The target was the predicted pPIWI-associating nuclease group 2 domain-containing protein from Gammaproteobacteria.

Target sequence: MVIESLEDKIHDSVISTAVSAIPESLSLLAPHVFVDYSEVEEIECTAIDHEFIYVTATGTVHVDQEYGPKDDSCTISTSYPFSLEMKAHVANPDDFSVVGEELNVDTSSWYE

Starting antibody Fv, numbered sequentially along each chain: VH: QVQLVQSGAEVKKPGSSVKVSCKASGYTSDLRYLHWVRQAPGQGLEWIGYIDLYYGLTEYNQKFKDKATITADESTNTAYMELSSLRSEDTAVYYCARFLAGFDYWGQGTLVTVSS VL: DIQMTQSPSTLSASVGDRVTITCSASSSVKYLHWYQQKPGKAPKLLIYTTKRRASGVPARFSGSGSGTEFTLTISSLQPDDFATYYCHQQRSRLSTFGQGTKVEVK

Predicted starting complex, target first:
């Protein structure tokens, strides 16, 4: 179980989640929201029980917020903190999967 | 696995148009951005544009803005690229590719030959 | 538009050599991707987000760099590695490729 391998899984999970189902906090920012990339900044073990090892990954997701009509739109590039909870069975500590349905993105800075 | 299967090779006369298809199958749940890339004989890769299958939006490389039109049929998971006013320099292999974190899946390519 | 320039355009090498290919961007880019292409085949993703190996890519391939300067390194060239290599950036869903580097038998 190497940090590099888990970071890769987290990065892929952030992108896959954002592509498949844009988090509501992001979708509320603009009529069209595109996730551009993400950066994993910290991975922390948050719990261990008799079955699972739980980790929380935090970092930054970068998005484009697109406004206006199709032929005269403007794009604002923004970034927000994310968190993603994952777990692995103690017998298979390299096999992490996402806990819950969606990426948690803190867009509060957009609203001041 | 996602598979991208493109339509067959085309031979066209100058001034005509061609429509290339790219059908996605397999695990398509995270297929959102589908791009088109061309490669002229002996040349490198050139990005043409993409379609966002979620919003139905397109963007183009400025070089191809008056040449290519990208569309999709969501019911069949098929994207299309139409090339208009074909000229001999449009002879190339045209690829479709999925972008997630890099272009991780590519179609097999469609050779379009433009000759008299 | 961001222009991507690869160096060298062609490289002659022997099995076992350490091969380094560089990619320069006309302005700062966040992440860079690398592809391998053999004649008659579609490109294959090697490295994404500057340094991450795609699934099934051998450990002898590595990527590095930041800003405007990026490298692809093959630590010990194998017979399967004779191919053309492309760098690629994508920002705000718009893509640019380098012109390619052909690695051929010395």
């Amino acid at each position: 179980m190497v940090i590099e391998s888990l970071e890769d899984k987290i990065h892929d999970s952030v992108i896959s989640t954002a592509v498949s189902a844009i988090p509501e906090s992001l979708s509320l920012l603009a009529p069209h929201v595109f996730v551009d990339y993400s950066e994993v900044e910290e991975i922390e073990c948050t719990a261990i029980d008799h079955e699972f090892i739980y980790v929380t990954a935090t970092g930054t997701v970068h998005v484009d917020q697109e406004y206006g009509p199709k032929d005269d739109s403007c794009t604002i590039s923004t970034s927000y903190p994310f968190s993603l909870e994952m777990k692995a069975h103690v017998a298979n500590p390299d096999d992490f999967s996402v806990v819950g349905e969606e990426l948690n993105v803190d867009t509060s800075s957009w609203y001041e | 696995q996602v598979q991208l299967v493109q339509s067959g090779a085309e031979v066209k006369k100058p001034g005509s148009s061609v429509k290339v298809s790219c059908k996605a199958s397999g695990y398509t749940s995270d297929l959102r951005y589908l791009h088109w890339v061309r490669q002229a004989p002996g040349q490198g890769l050139e990005w043409i544009g993409y379609i966002d299958l979620y919003y139905g939006l397109t963007e183009y490389n400025q070089k191809f803005k008056d040449k290519a039109t990208i569309t999709a049929d969501e019911s069949t998971n098929t994207a299309y690229m139409e090339l208009s006013s074909l000229r001999s320099e449009d002879t190339a292999v045209y690829y479709c590719a999925r972008f997630l974190a890099g272009f991780d899946y590519w179609g097999q390519g469609t050779l379009v030959t433009v000759s008299s | 538009d961001i222009q991507m320039t690869q160096s060298p355009s062609t490289l002659s090498a022997s099995v076992g050599d350490r091969v380094t290919i560089t990619c320069s961007a006309s302005s700062s880019v966040k992440y860079l991707h690398w592809y391998q292409q053999k004649p008659g085949k579609a490109p294959k993703l090697l490295i994404y987000t500057t340094k991450r190996r795609a699934s099934g890519v051998p450990a002898r391939f590595s990527g590095s760099g930041s800003g405007t300067e990026f490298t692809l390194t093959i630590s010990s060239l194998q017979p399967d590695d004779f191919a053309t290599y492309y760098c690629h950036q994508q920002r705000s869903r718009l893509s640019t490729f380098g012109q390619g580097t052909k690695v051929e038998v010395k």

All structures and effects on binding described here came from computation, not experiment.

The first mutant, VH Y33L/L57M, was predicted to bind much more weakly than the starting design. In CDR-H1, Tyr33 had rested against target Phe34, and in CDR-H2, Leu57 had contacted target His32. The mutant could not be placed reliably on the target. Losing an aromatic partner for Phe34 may have mattered, but the two mutations were not separated.

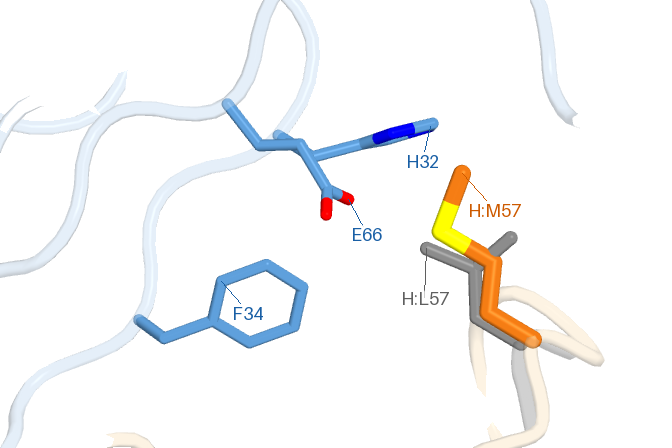
VH L57M is overlaid on the earlier pose near target His32, Phe34 and Glu66, with the old side chain gray, the new one orange and target residues blue. Dashes in these pictures mark polar contacts in a single prediction; the discussion ignores those that don't recur across predictions.

VH D52F/Y55F was predicted to impair binding severely, and its binding mode was uncertain. Both CDR-H2 residues had contacted target Phe34, while Tyr55 also touched target His32 and hydrogen-bonded to the Val33 backbone. Phenylalanine lacks the hydroxyl for that bond and may have been too bulky at position 52.

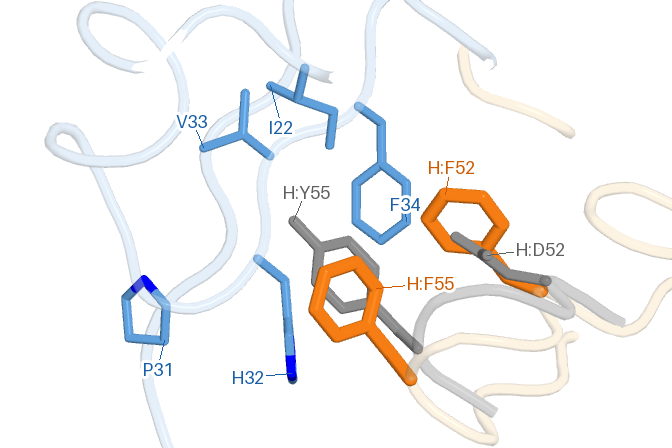
VH D52F/Y55F is overlaid on the earlier pose near target His32, Val33 and Phe34.

VH L57I/F99Y was predicted to improve binding and became the running best. Ile57 kept the contact with target His32, and neither ring at position 99 of CDR-H3 touched the target consistently. Elsewhere, VH Arg32 gained a hydrogen bond to the target Val19 backbone and VL Thr49 met target His11, while VH Tyr54 left target Ile22. The mutated residues' own contacts did not explain the gain.

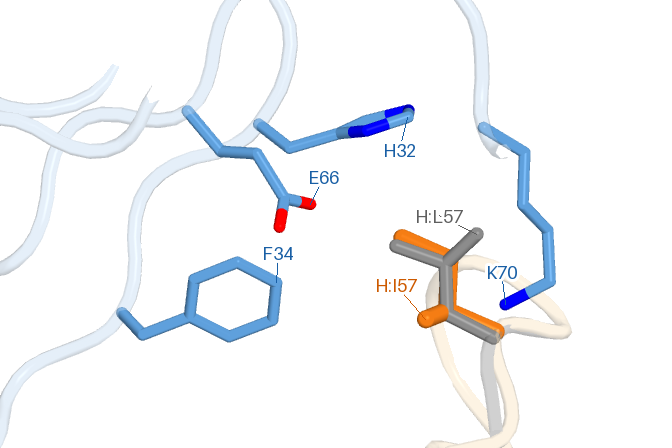
VH L57I is shown near target His32, Phe34, Glu66 and Lys70.

On that background, VL Y31V/S92P was expected to be a far weaker binder. Tyr31 in CDR-L1 had lain against target Tyr37 and hydrogen-bonded to the Ser38 backbone, while Ser92 in CDR-L3 bonded to target Asp36 and Asp64. Valine and proline cannot supply the same donors, which may explain why no reliable complex emerged.

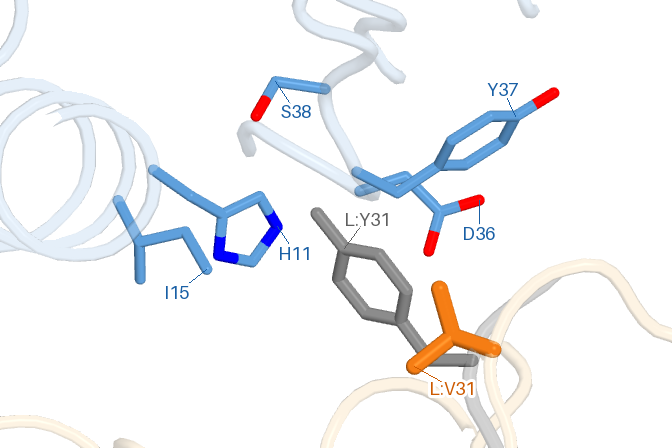
VL Y31V is overlaid on the earlier pose near target Asp36, Tyr37 and Ser38.

Combining VH L31I with VL K51N/R91S/S92P was predicted to diminish binding sharply, leaving the pose unresolved. VH Leu31 and VL Lys51 had made no persistent contact. The CDR-L3 mutations, however, removed the salt bridge from Arg91 to target Asp36 along with the Ser92 hydrogen bonds, plausibly leaving this acidic patch short of partners.

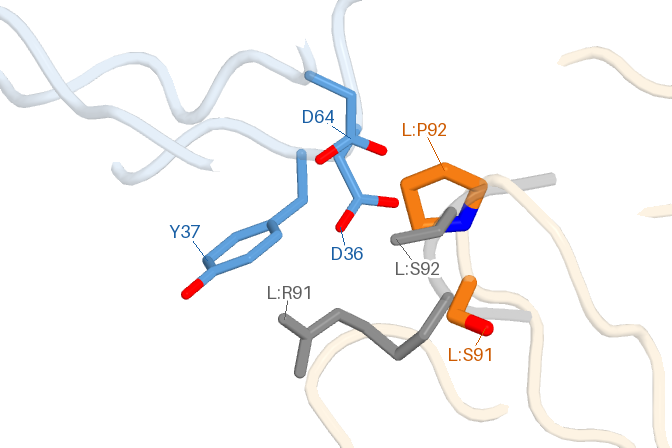
VL R91S/S92P is overlaid on the earlier pose near target Asp36, Tyr37 and Asp64.

VH Y55F/L100F was predicted to weaken binding greatly and gave no dependable pose. It again removed the hydroxyl that bonded to the target Val33 backbone. It also introduced a ring where Leu100 of CDR-H3 had met target Ile15 and Val19, possibly crowding that helix.

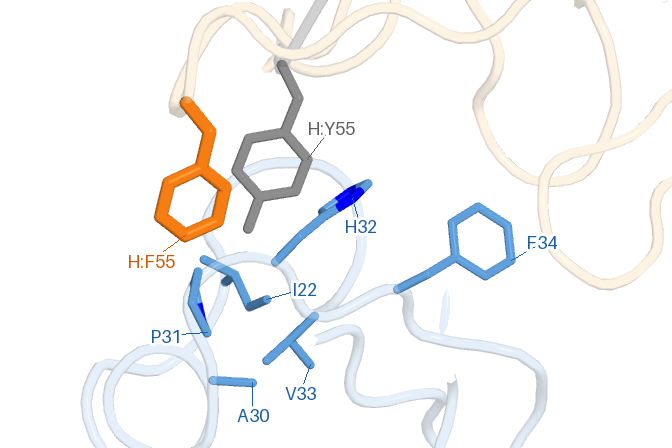
VH Y55F is shown near target His32, Val33 and Phe34.

For VH S29G/Y55H, binding was predicted to be heavily impaired, with no well-defined complex. Ser29 in CDR-H1 had only grazed target Ser20. Histidine can form hydrogen bonds but is shorter than tyrosine, so it may not have reproduced the contacts with target His32, Val33 and Phe34. Added loop flexibility from glycine could also have contributed.

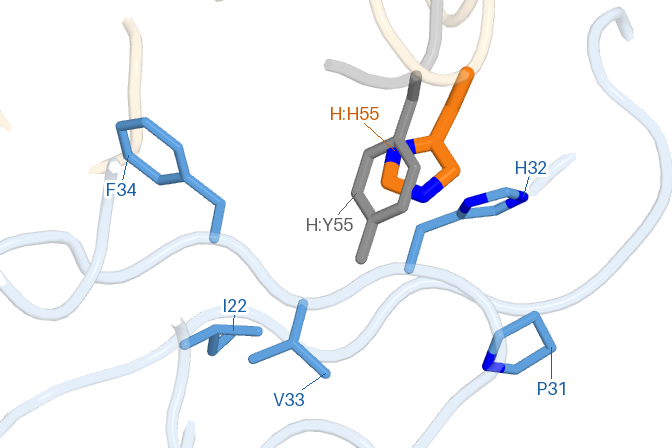
VH Y55H is shown near target His32, Val33 and Phe34.

VH A101N/F103L together with VL Y31V/S92P was predicted to boost binding and became the running best. In a shifted pose, VH Asn101 kept alanine's contact with target Ile15 and added hydrogen bonds to His11 and Asp12, while VH position 103 still made no stable contact. VL Val31 lay against target Asp36 and Tyr37, and VL Pro92 against Phe34, Asp64 and Glu66, both giving up their predecessors' hydrogen bonds.

VH Thr58 gained a hydrogen bond to target Lys70 and VL Lys30 a salt bridge to Asp36, although VH Tyr55 lost its Val33 bond. Because the same VL pair had been strongly disfavored alone, its effect evidently depended on the accompanying CDR-H3 mutations.

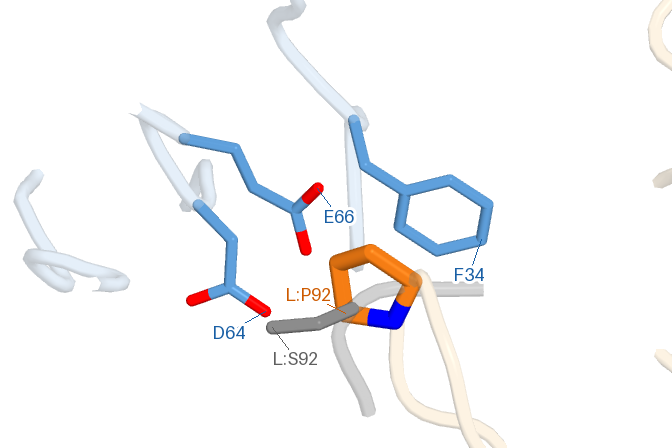
VL S92P is shown near target Phe34, Asp64 and Glu66, with the old binder overlaid on the new pose.

VH T58S/N101R with VL R93K was expected to be a much weaker binder and could not be positioned with confidence. VH Thr58 had bonded to target Lys70, and VH Asn101 to His11 and Asp12. VL Arg93 had formed a salt bridge with target Glu66 and a hydrogen bond to Ser73. Lysine keeps that charge but offers fewer bonding directions, and arginine may have been too long at VH position 101.

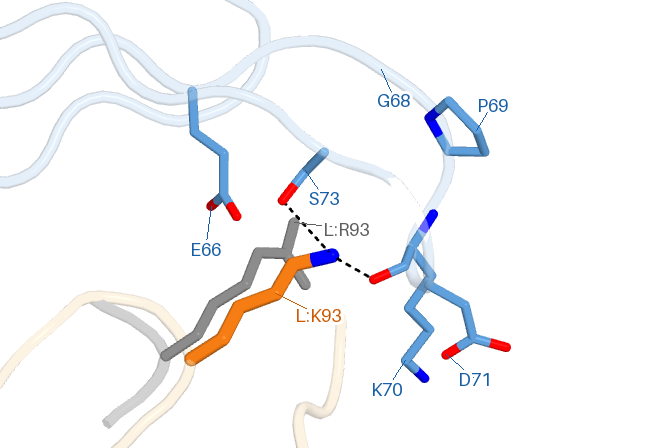
VL R93K is shown near target Glu66, Lys70 and Ser73.

VH Y99R with VL K51N/Q90N was predicted to bind more tightly, and all three mutations were carried forward. Tyr99 had rested on target Phe34, whereas Arg99 hydrogen-bonded to the backbone of Val35 and Asp36, a role suited to its long reach and multiple donors. VL position 90 lost its Phe34 contact, and VL position 51 still had no lasting partner.

The pose moved again. VH Tyr33 gained contact with target Val19 and a bond to the Val35 backbone, while VL Lys30 lost its salt bridges and VH Asn101 its His11 bond. Better pairing with the target strand probably outweighed these losses.

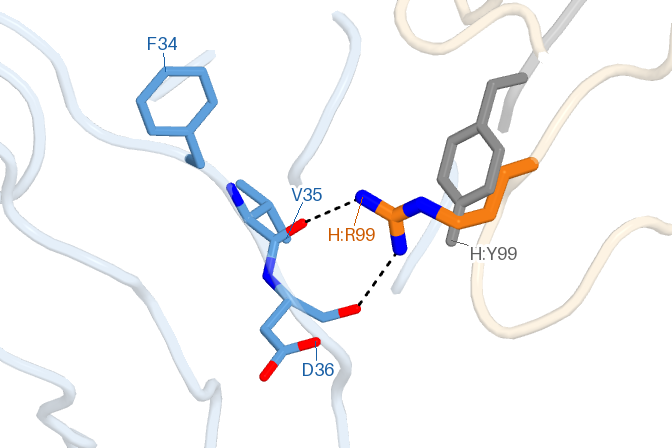
VH Y99R is shown near target Phe34, Val35 and Asp36.

VH Y27S/L100W with VL R52L was predicted to diminish binding drastically, and no clear pose was found. VH Tyr27 had lacked a regular contact. Tryptophan may have been too large where VH Leu100 met target Ile15 and Ser16. In CDR-L2, replacing Arg52, which had touched target His11, also removed a salt bridge to Glu7.

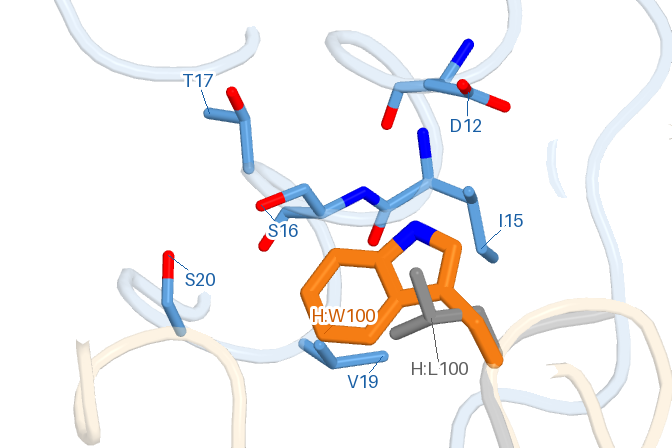
VH L100W is overlaid on the earlier pose near target Ile15, Ser16 and Val19.

VH Y33D/R99A/L100Q was predicted to bind far more weakly, with an indeterminate pose. It removed the Tyr33 ring from target Val19 and Phe34, eliminated the donors through which Tyr33 and Arg99 held the strand's backbone, and placed a long polar residue beside target Ile15 and Ser16. The lost strand contacts were a plausible cause.

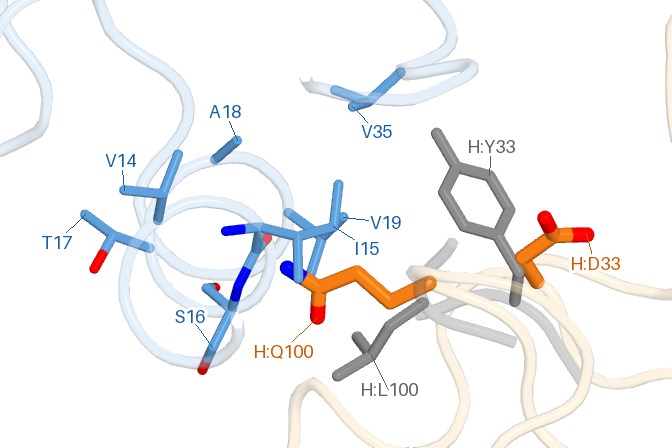
VH Y33D/L100Q is overlaid on the earlier pose near target Ile15, Ser16, Val19 and Val35.

VH D30N/L100S was predicted to strengthen binding and became the running best. In CDR-H1, Asn30 kept aspartate's hydrogen bond to target Ser16 and added one to Thr17. Ser100 gave up leucine's contact with target Ile15 but bonded to the Ser16 backbone. Small, neutral polar groups appeared to suit this hydroxyl-rich part of the helix, although neither mutation was tested alone. VL Tyr48 also gained a bond to target Asp12, and an unfavorable approach between VH Glu59 and target Glu66 disappeared.

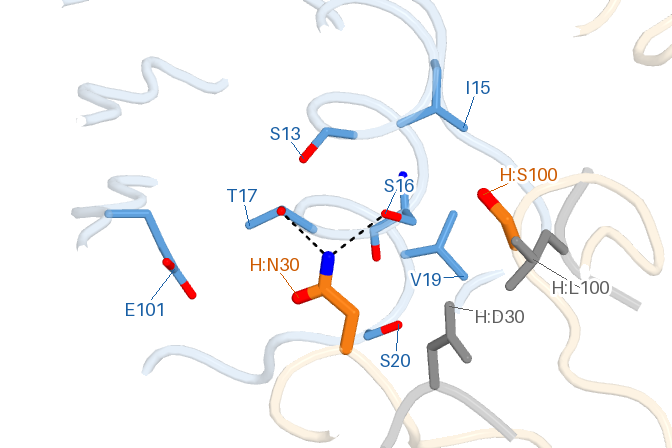
VH D30N/L100S is shown near target Ile15, Ser16 and Thr17.

VH Y54F/R98S was predicted to weaken binding markedly and yielded no trustworthy placement. Tyr54 in CDR-H2 had contacted target Ile22, which phenylalanine could in principle also do, and Arg98 had merely brushed target Ser16. These contacts did not account for so large a loss.

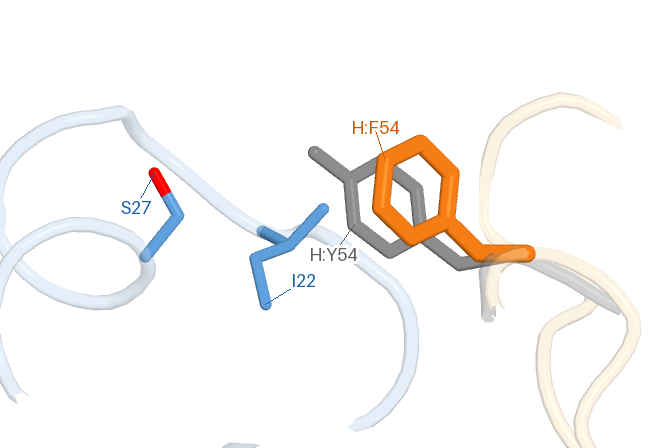
VH Y54F is overlaid on the earlier pose near target Ile22 and Ser27.

VH N101Y with VL P92H was predicted to impair binding. Tyr101 retained contact with target Ile15 and Tyr37, reached Val19, and bonded to Ser38 in place of asparagine's bond to that residue's backbone. VL His92, like proline, touched the target only lightly. However, VH Ser100 lost its bond to target Ser16, VH Asn30 its contact with Thr17, and VL Tyr48 its bond to Asp12. The larger residues may have displaced their neighbors from the helix.

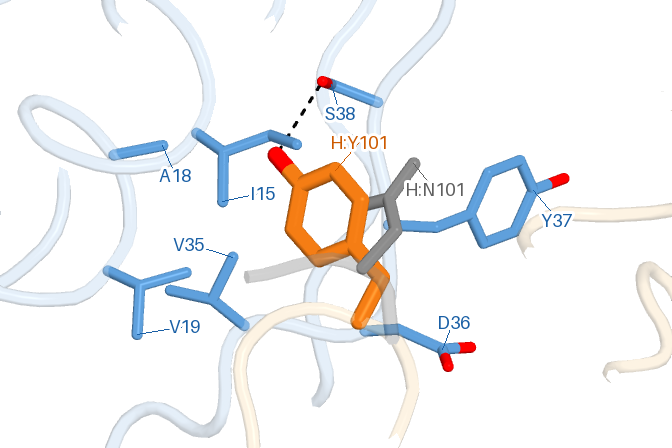
VH N101Y is shown near target Ile15, Val19, Tyr37 and Ser38.

The best design overall was therefore the mutant that added VH D30N/L100S. It carried VH D30N/L57I/F99R/L100S/A101N/F103L and VL Y31V/K51N/Q90N/S92P, had a confidently modelled interface, and was predicted to bind far more tightly than the starting design.

Final sequence: VH: QVQLVQSGAEVKKPGSSVKVSCKASGYTSNLRYLHWVRQAPGQGLEWIGYIDLYYGITEYNQKFKDKATITADESTNTAYMELSSLRSEDTAVYYCARRSNGLDYWGQGTLVTVSS VL: DIQMTQSPSTLSASVGDRVTITCSASSSVKVLHWYQQKPGKAPKLLIYTTNRRASGVPARFSGSGSGTEFTLTISSLQPDDFATYYCHQNRPRLSTFGQGTKVEVK

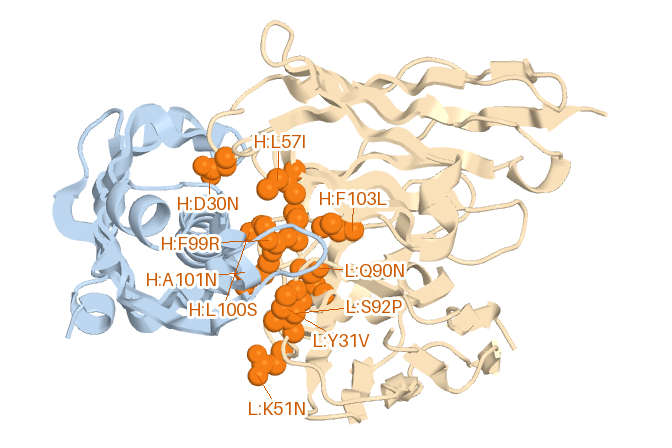
The final complex is shown with the target pale blue, the binder pale orange and side chains that differ from the start as orange spheres.

Overall, the predictions favored a binder that engaged both the target strand from His32 to Ser38 and the helical surface from Asp8 to Ser20. Along the strand, VH Arg32, Tyr33, Tyr55, Arg99 and Asn101 supplied hydrogen bonds to the backbone. VH Tyr33 and Tyr50 provided aromatic surface for target Phe34, while the aliphatic VH Ile57 and VL Val31 covered His32 and Tyr37. At target Ser16 and Thr17, small neutral polar residues were favored, namely VH Asn30 and Ser100. VL Arg52 and Arg93 complemented the charges of target Asp8 and Glu66, and VL Tyr48 bonded to His11 and Asp12.

The predictions disfavored mutants with bulky residues at VH positions 100 or 101, or with replacements of VH Tyr33, Tyr54, Tyr55 or VL Arg52 and Arg93. Because every mutant combined several changes, these preferences remained inferences, and VL Y31V/S92P showed that they could reverse with context.